The target is the ethanolamine utilization protein EutN from Burkholderiaceae.

Target sequence: MKHELVIADKICHIGTTKESDMILVSGISDNFIKVTILVHASDNGDKQLYRNTGKVVLYGINQITRLVIEEDIEIQQ

Starting nanobody, numbered sequentially along the chain: QVQLVESGGGLVQAGGSLTLSCVASGRTSRIYYMGWFRQAPGKEREFVAAISWRFDITNYADSVKGRFTISRDDAKNTVYLQMNSLKPEETAVYYCAASRRPRGPSTIEQYAYWGQGTQVTVSS

Predicted starting complex, target first:
């Protein structure tokens, strides 16, 4: 059984030195994180619904200052 | 769920400096941005500056760039607005605000939590 950080398919708040965004992690390599960009759609009580825009972005691992896994966000289907 | 308390307002002469503080309490882990807005008499509330809660990304209104600096102290759950070279036109009530949205730090509609405001008066 692996005990490593698994962030594939997680909704994250990602930050670089210049910008931040809400993203869904779709792939990870040694040098990059592949994500799709999420945008806020609505609130549902304490949870927030985001829509997947389908815009694919690759972040270089060395660009990322912080990655925060979100637990109170759902993707609108 | 989040309470915001501003302090540091007052009377200052034009060209002077003032530092505002905003202490956040409650469920602060759900805040993405802290911001400052201001409202002069007879005017709409307008954006001044914002800082990301989780990163050190800052945004400023064009009218204050180079003169105002927003910063935070994570240990105190406090955001500061250092205001230098103040102008009489910057007389207003200054409000601290917090947003649970990851985008739009200058957009007032993104901010769900507000303080009561602190008066800043810049005399000529």
């Amino acid at each position: 059984m692996k005990h490593e950080l698994v962030i594939a398919d997680k909704i994250c708040h990602i930050g670089t030195t210049k910008e931040s965004d809400m993203i869904l992690v779709s792939g990870i390599s040694d040098n990059f994180i592949k994500v799709t960009i999420l945008v806020h759609a609505s609130d549902n009580g304490d949870k927030q619904l985001y829509r997947n825009t389908g815009k694919v972005v690759l972040y270089g691992i060395n660009q990322i200052t912080r990655l925060v896994i979100e637990e109170d966000i759902e993707i609108q289907q | 769920q989040v309470q915001l308390v501003e302090s540091g307002g007052g009377l200052v002469q034009a060209g002077g400096s003032l530092t505002l503080s905003c202490v956040a309490s409650g469920r602060t882990s759900r805040i993405y941005y802290m911001g400052w807005f201001r409202q002069a008499p007879g005017k709409e509330r307008e954006f001044v500056a914002a800082i990301s809660w989780r990163f050190d990304i800052t945004n400023y209104a064009d009218s204050v760039k180079g003169r105002f600096t927003i910063s935070r102290d994570d240990a105190k759950n406090t955001v500061y607005l250092q205001m230098n070279s103040l102008k009489p036109e910057e007389t207003a009530v200054y409000y601290c605000a917090a947003s649970r949205r990851p985008r739009g730090p200058s957009t007032i509609e993104q901010y769900a939590y507000w303080g009561q405001g602190t008066q800043v008066t810049v005399s000529s």

However plausible they look, the structures and binding effects described here were computed, not measured.

## Mutant 1: R100P and P102R

Both replacements fell in the nanobody's CDR3, where R100 grazed the target's D46 and Q48, and P102 rested against its H13 and M22. The pair was expected to hurt binding. No reliable complex emerged, and either replacement could have been responsible. The starting design remained the incumbent, the best so far.

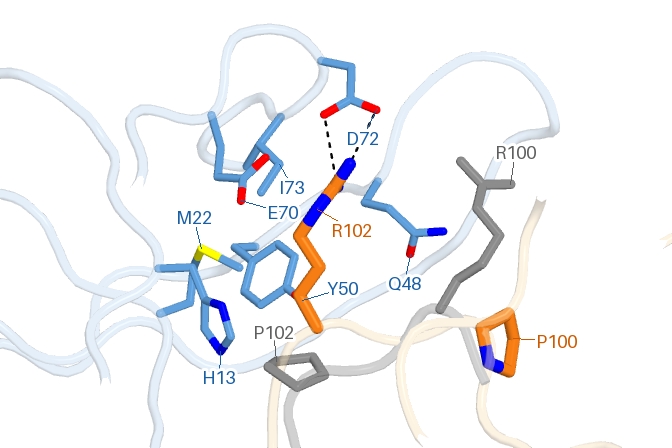
P102R and R100P near the target's H13, M22 and Q48, with old side chains gray, new ones orange and target residues blue. Each close-up shows one of several predicted models, with close polar atoms joined by dashes; the text follows the consensus of the predictions, so the two can differ.

## Mutant 2: R100T and R101F

These replacements removed neighboring CDR3 arginines: R100, with its faint contacts, and R101, which lay against the target's H40. Together they were expected to hurt. The binding mode became uncertain, perhaps because less positive charge suited this acidic target poorly.

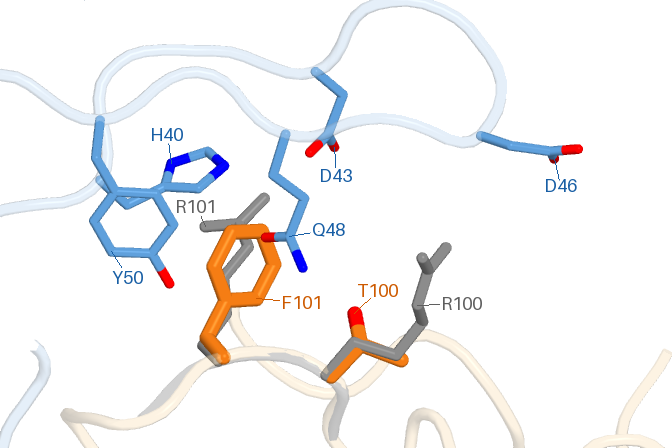
R100T and R101F, overlaid on the earlier pose, near the target's H40, D43 and D46.

## Mutant 3: Y32F and R101Y

In CDR1, Y32 sat against the target's H13 and M22 and hydrogen-bonded to its E70. Y32F came with R101Y, at the CDR3 contact with the target's H40. The expected effect was to hurt binding. Without a dependable structure, the two contributions could not be separated.

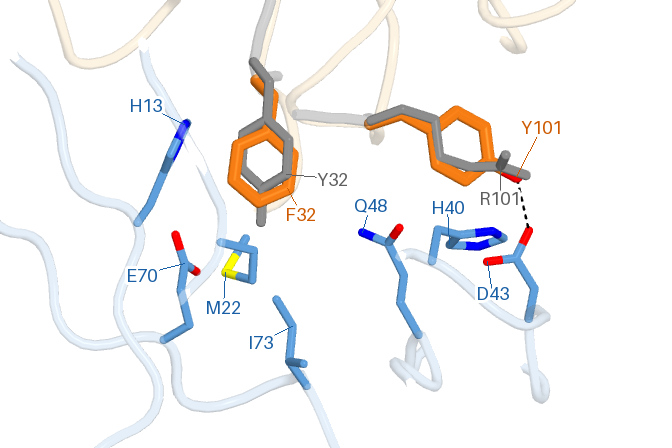
Y32F and R101Y with the target's H13, M22, H40 and E70.

## Mutant 4: Y32F

On its own, Y32F removed only the hydroxyl that reached the target's E70. Even this was expected to hurt. The nanobody had no convincing placement, suggesting that the ring needed its hydrogen bond to the carboxylate.

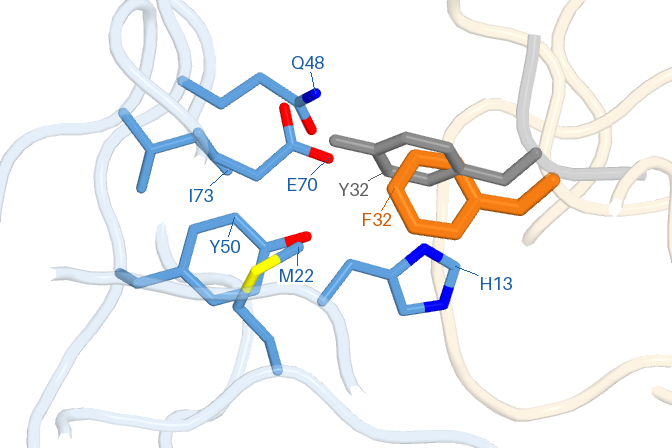
Y32F beside the target's H13, M22 and E70.

## Mutant 5: I57F and R103S

I57, in CDR2, leaned on the target's K18, E19 and S20, while R103, in CDR3, formed a salt bridge with its D21. Replacing both was expected to help, and this mutant became the incumbent.

F57 kept the old contacts and reached the target's T17 too. S103 touched D21 without the salt bridge, and the nanobody's P102 gained a backbone hydrogen bond to the target's H13. The broader ring may have covered the target's loop better, though this pair alone could not establish that.

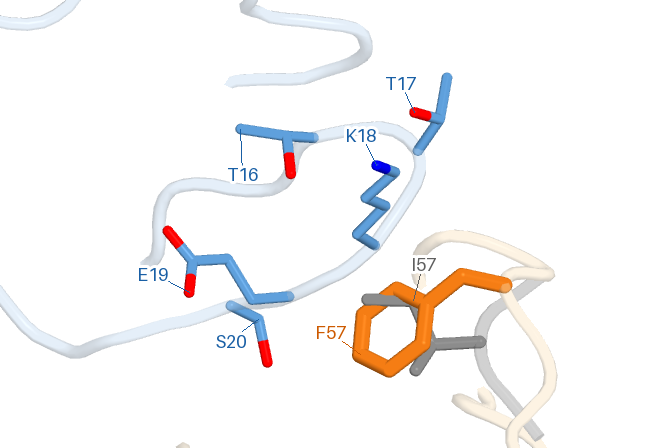
I57F against the target's T17, K18, E19 and S20.

## Mutant 6: P102I

CDR3's P102 now contacted the target's H13, D21, M22 and Y50, with backbone hydrogen bonds to H13 and S20. P102I was expected to help and was carried forward.

I102 kept the packing against H13, D21 and M22, but not the hydrogen bonds. Elsewhere, the nanobody's Y32 regained its hydrogen bond to the target's E70, and R100 bonded to the target's D46 backbone. F55 lost contact with the target's I14, and S103 with D21. A branched hydrophobic side chain may have suited the methionine while letting the loop settle differently.

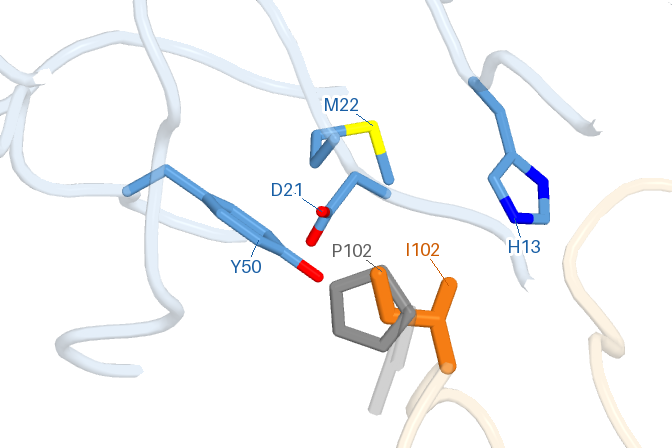
P102I among the target's H13, D21, M22 and Y50.

## Mutant 7: S106P

S106, farther along CDR3, had no lasting contact with the target. Proline there was expected to hurt badly. No trustworthy complex formed, which lost contacts could not explain; proline may have forced the loop into an unsuitable shape.

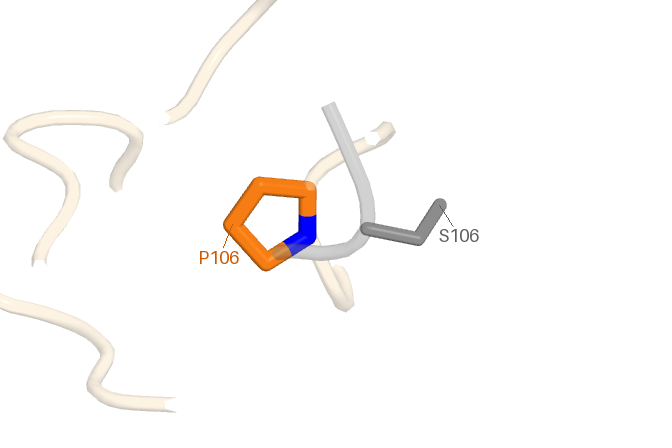
S106P, with no target residue close enough to draw.

## Mutant 8: R30N, W53I, D56G and T107D

R30, in CDR1, made salt bridges with the target's D46 and D72. W53 and D56 in CDR2, and T107 in CDR3, had no persistent target contacts. As a set, the replacements were expected to help, and all four entered the incumbent.

N30 traded the salt bridges for a hydrogen bond to the target's D46 backbone, and the nanobody's F55 recovered its contact with the target's I14. The other three still made no stable contact. They may have adjusted the loops, but no single replacement could be credited.

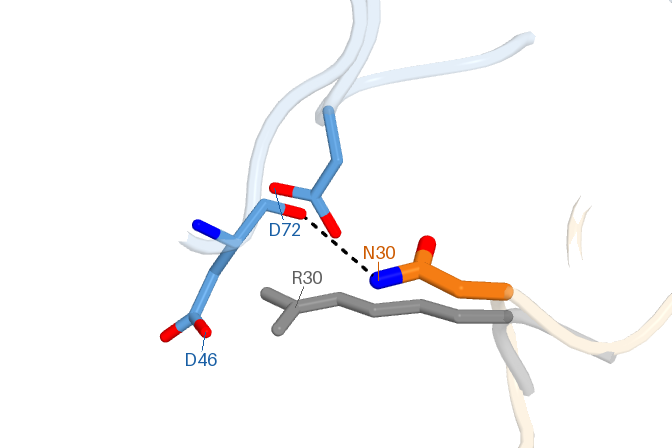
R30N near the target's D46 and D72.

## Mutant 9: S29N and R54L

CDR1's S29 only brushed the target's D72. CDR2's R54 hydrogen-bonded to the target's H13, lay against V68, formed a salt bridge with E70 and bonded to R66 through its backbone. This combination was expected to hurt.

N29 remained marginal. L54 kept the backbone bond and touched H13, R66 and V68, but lost the arginine's polar interactions, the likeliest cost. The nanobody's Y32 also slipped off the target's M22.

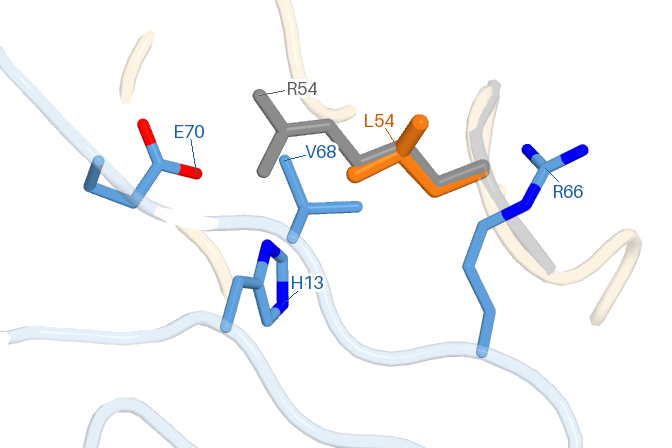
R54L with the target's H13, R66, V68 and E70.

## Mutant 10: Y32F and I102R

The nanobody's Y32 and I102 both touched the target's H13 and M22, with Y32 also bonded to E70 and I102 reaching D21. Replacing them was expected to hurt severely. The complex could not be modelled reliably. Y32F had already been unfavorable alone, and arginine may have added a poorly placed charge beside the methionine.

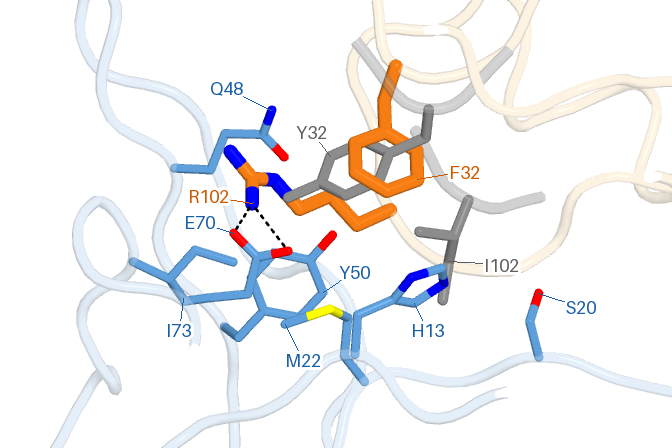
I102R and Y32F around the target's H13, M22 and E70.

## Mutant 11: F55Y

F55, in CDR2, nestled against the target's H13, I14, G15, S20 and R66. Adding a hydroxyl was expected to hurt greatly. No credible binding mode remained, possibly because the site offered the hydroxyl neither room nor a partner.

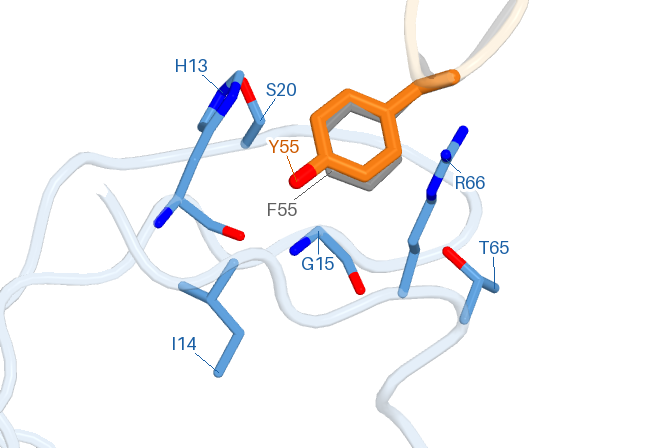
F55Y, overlaid on the earlier pose, near the target's H13, I14, G15, S20 and R66.

## Mutant 12: Y32K, I102P, P105T and A112P

Here the nanobody's Y32 and I102, which shared the target's H13 and M22, changed alongside two CDR3 residues without lasting contacts, P105 and A112. The group was expected to hurt a great deal. The placement was unresolved, though losing the tyrosine ring and undoing a favorable replacement were both plausible causes.

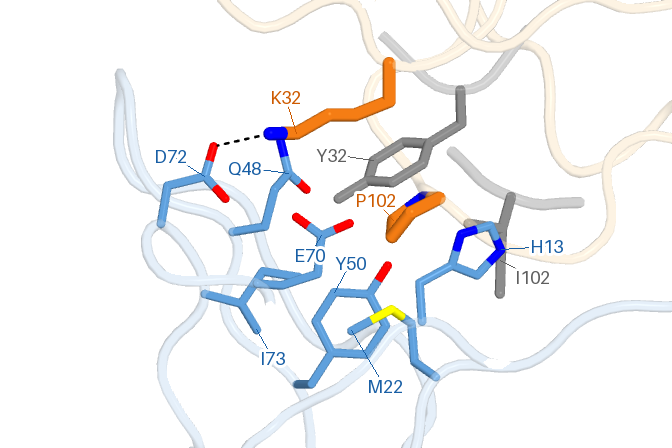
I102P and Y32K near the target's H13, M22 and E70.

## Mutant 13: F57I

The incumbent's F57 covered the target's T17, K18 and E19. Restoring isoleucine was expected to hurt. I57 held K18 and E19 but fell short of T17, supporting the idea that the ring had contributed to mutant 5's gain.

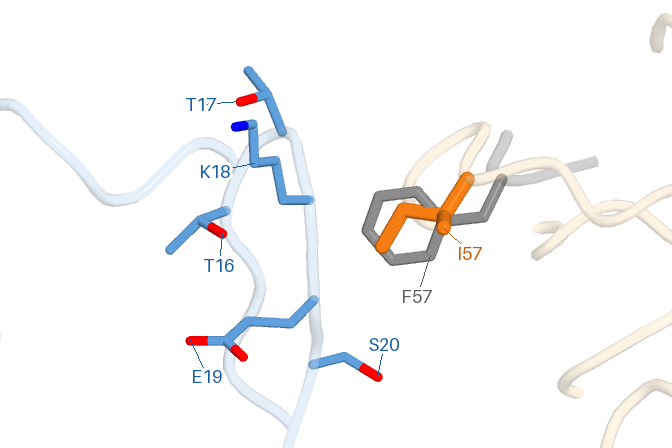
F57I along the target's T17, K18 and E19.

## Mutant 14: F57Q

This replacement put a polar side chain where the nanobody's F57 met the target's T17 to E19. It was expected to hurt substantially. Q57 touched only E19, hydrogen-bonding to its backbone, and the nanobody's Y32 lost the target's M22. Apparently the new bond could not make up for broad nonpolar contact.

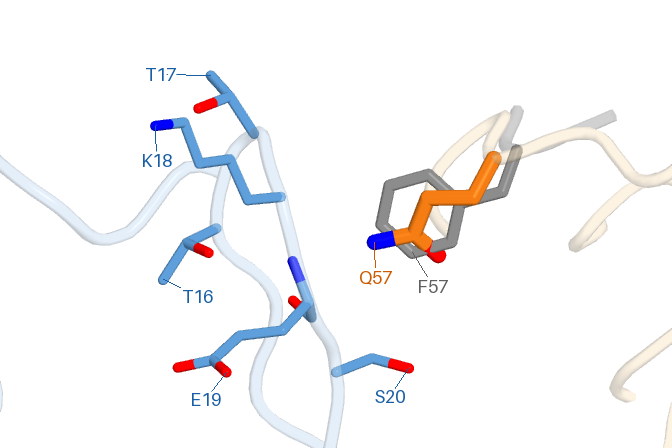
F57Q along the target's T17, K18 and E19.

## Mutant 15: N30D

CDR1's N30 hydrogen-bonded to the target's D46 backbone. Aspartate, nearly identical in shape, was expected to hurt sharply. No firm structure resulted. Unlike asparagine or the original arginine, it brought negative charge near the target's D46 and D72 and lacked a side-chain hydrogen-bond donor, either of which could have mattered.

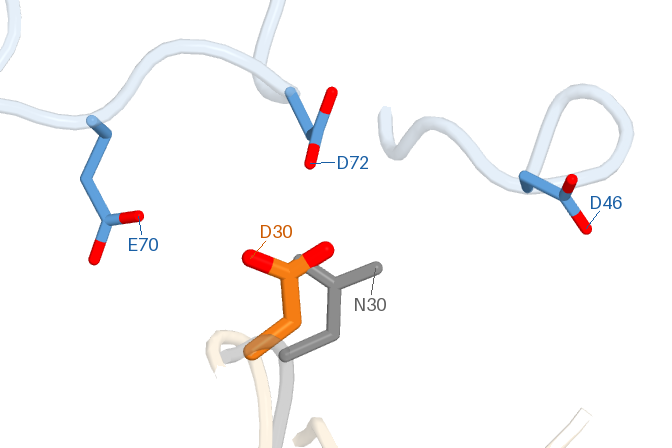
N30D, overlaid on the earlier pose, near the target's D46, E70 and D72.

## Mutant 16: I53W, F57I, I102P and P105S

The nanobody's F57 covered the target's T17 to E19, and I102 met its H13, D21 and M22; I53 and P105 had no regular contacts. These replacements were expected to hurt considerably. The binding mode was unclear, but the result agreed with the individual comparisons favoring F57 and I102.

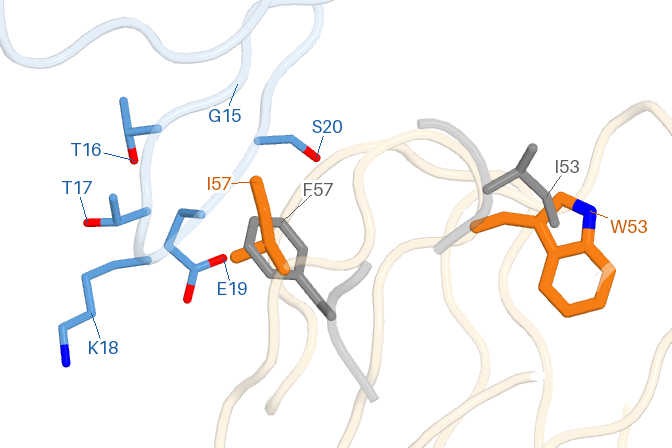
F57I and I53W near the target's G15 to S20.

## Mutant 17: F55L

F55L put a smaller hydrophobic residue in CDR2, where the ring met the target's H13 to G15, S20 and R66. It was expected to hurt markedly, and gave no dependable complex. With tyrosine also disfavored, the site seemed to need phenylalanine's particular size and flat shape.

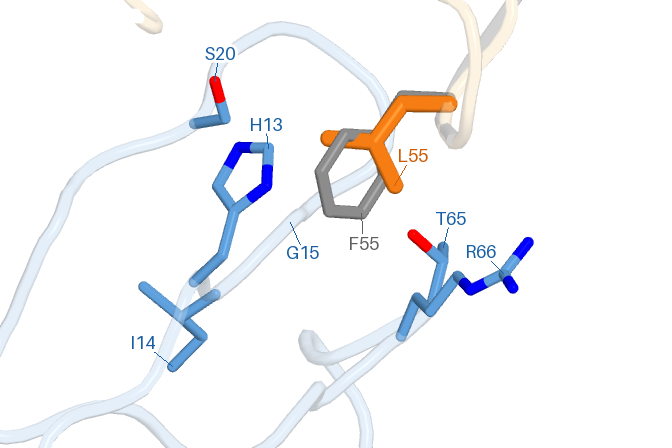
F55L beside the target's H13, I14, G15, S20 and R66.

## Mutant 18: R54V, F55A, F57Y and R100K

In CDR2, R54 paired with the target's E70, F55 lay against H13 to G15, and F57 covered T17 to E19. CDR3's R100 hydrogen-bonded to the target's G45 and D46 backbone and to Q48. Replacing all four was expected to hurt heavily. No reliable placement was found. Losing F55 was a likely cause, but F57Y and R100K could not be judged separately.

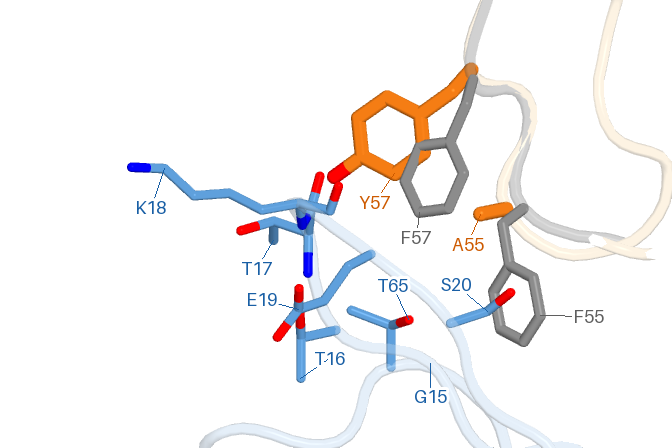
F55A and F57Y, overlaid on the earlier pose, near the target's G15 to S20.

## What this target wants

The best design was mutant 8, carrying R30N, W53I, D56G, I57F, P102I, R103S and T107D. It was predicted to bind far better than the starting nanobody, with moderate confidence in its interface.

Final sequence: QVQLVESGGGLVQAGGSLTLSCVASGRTSNIYYMGWFRQAPGKEREFVAAISIRFGFTNYADSVKGRFTISRDDAKNTVYLQMNSLKPEETAVYYCAASRRISGPSDIEQYAYWGQGTQVTVSS

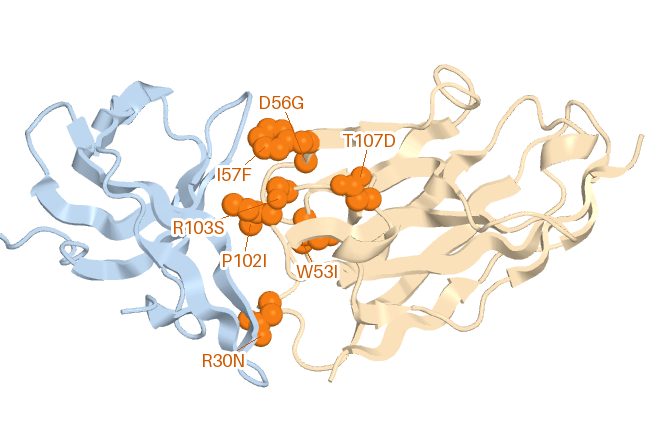
The whole final complex, with the target pale blue, the nanobody pale orange and side chains that differ from the start as orange spheres.

The predictions favored surrounding the target's H13 and nearby M22 with well-fitted side chains. In the nanobody, that meant phenylalanine at 55, isoleucine at 102 and tyrosine at 32, whose hydroxyl reached the target's E70. Another phenylalanine, at 57, suited the target's T17 to E19 loop.

Around that core, they favored hydrogen-bond donors and selected positive charges: the nanobody's R54 for the target's E70, and N30 and R100 for the backbone around its D46. The nanobody's R101 lay against the target's H40, and R27 formed salt bridges with D46 and D72, although none of these arginines was tested alone.

The predictions argued against negative charge at nanobody position 30, proline at 106, isoleucine or glutamine at 57, and even conservative replacements of Y32 or F55.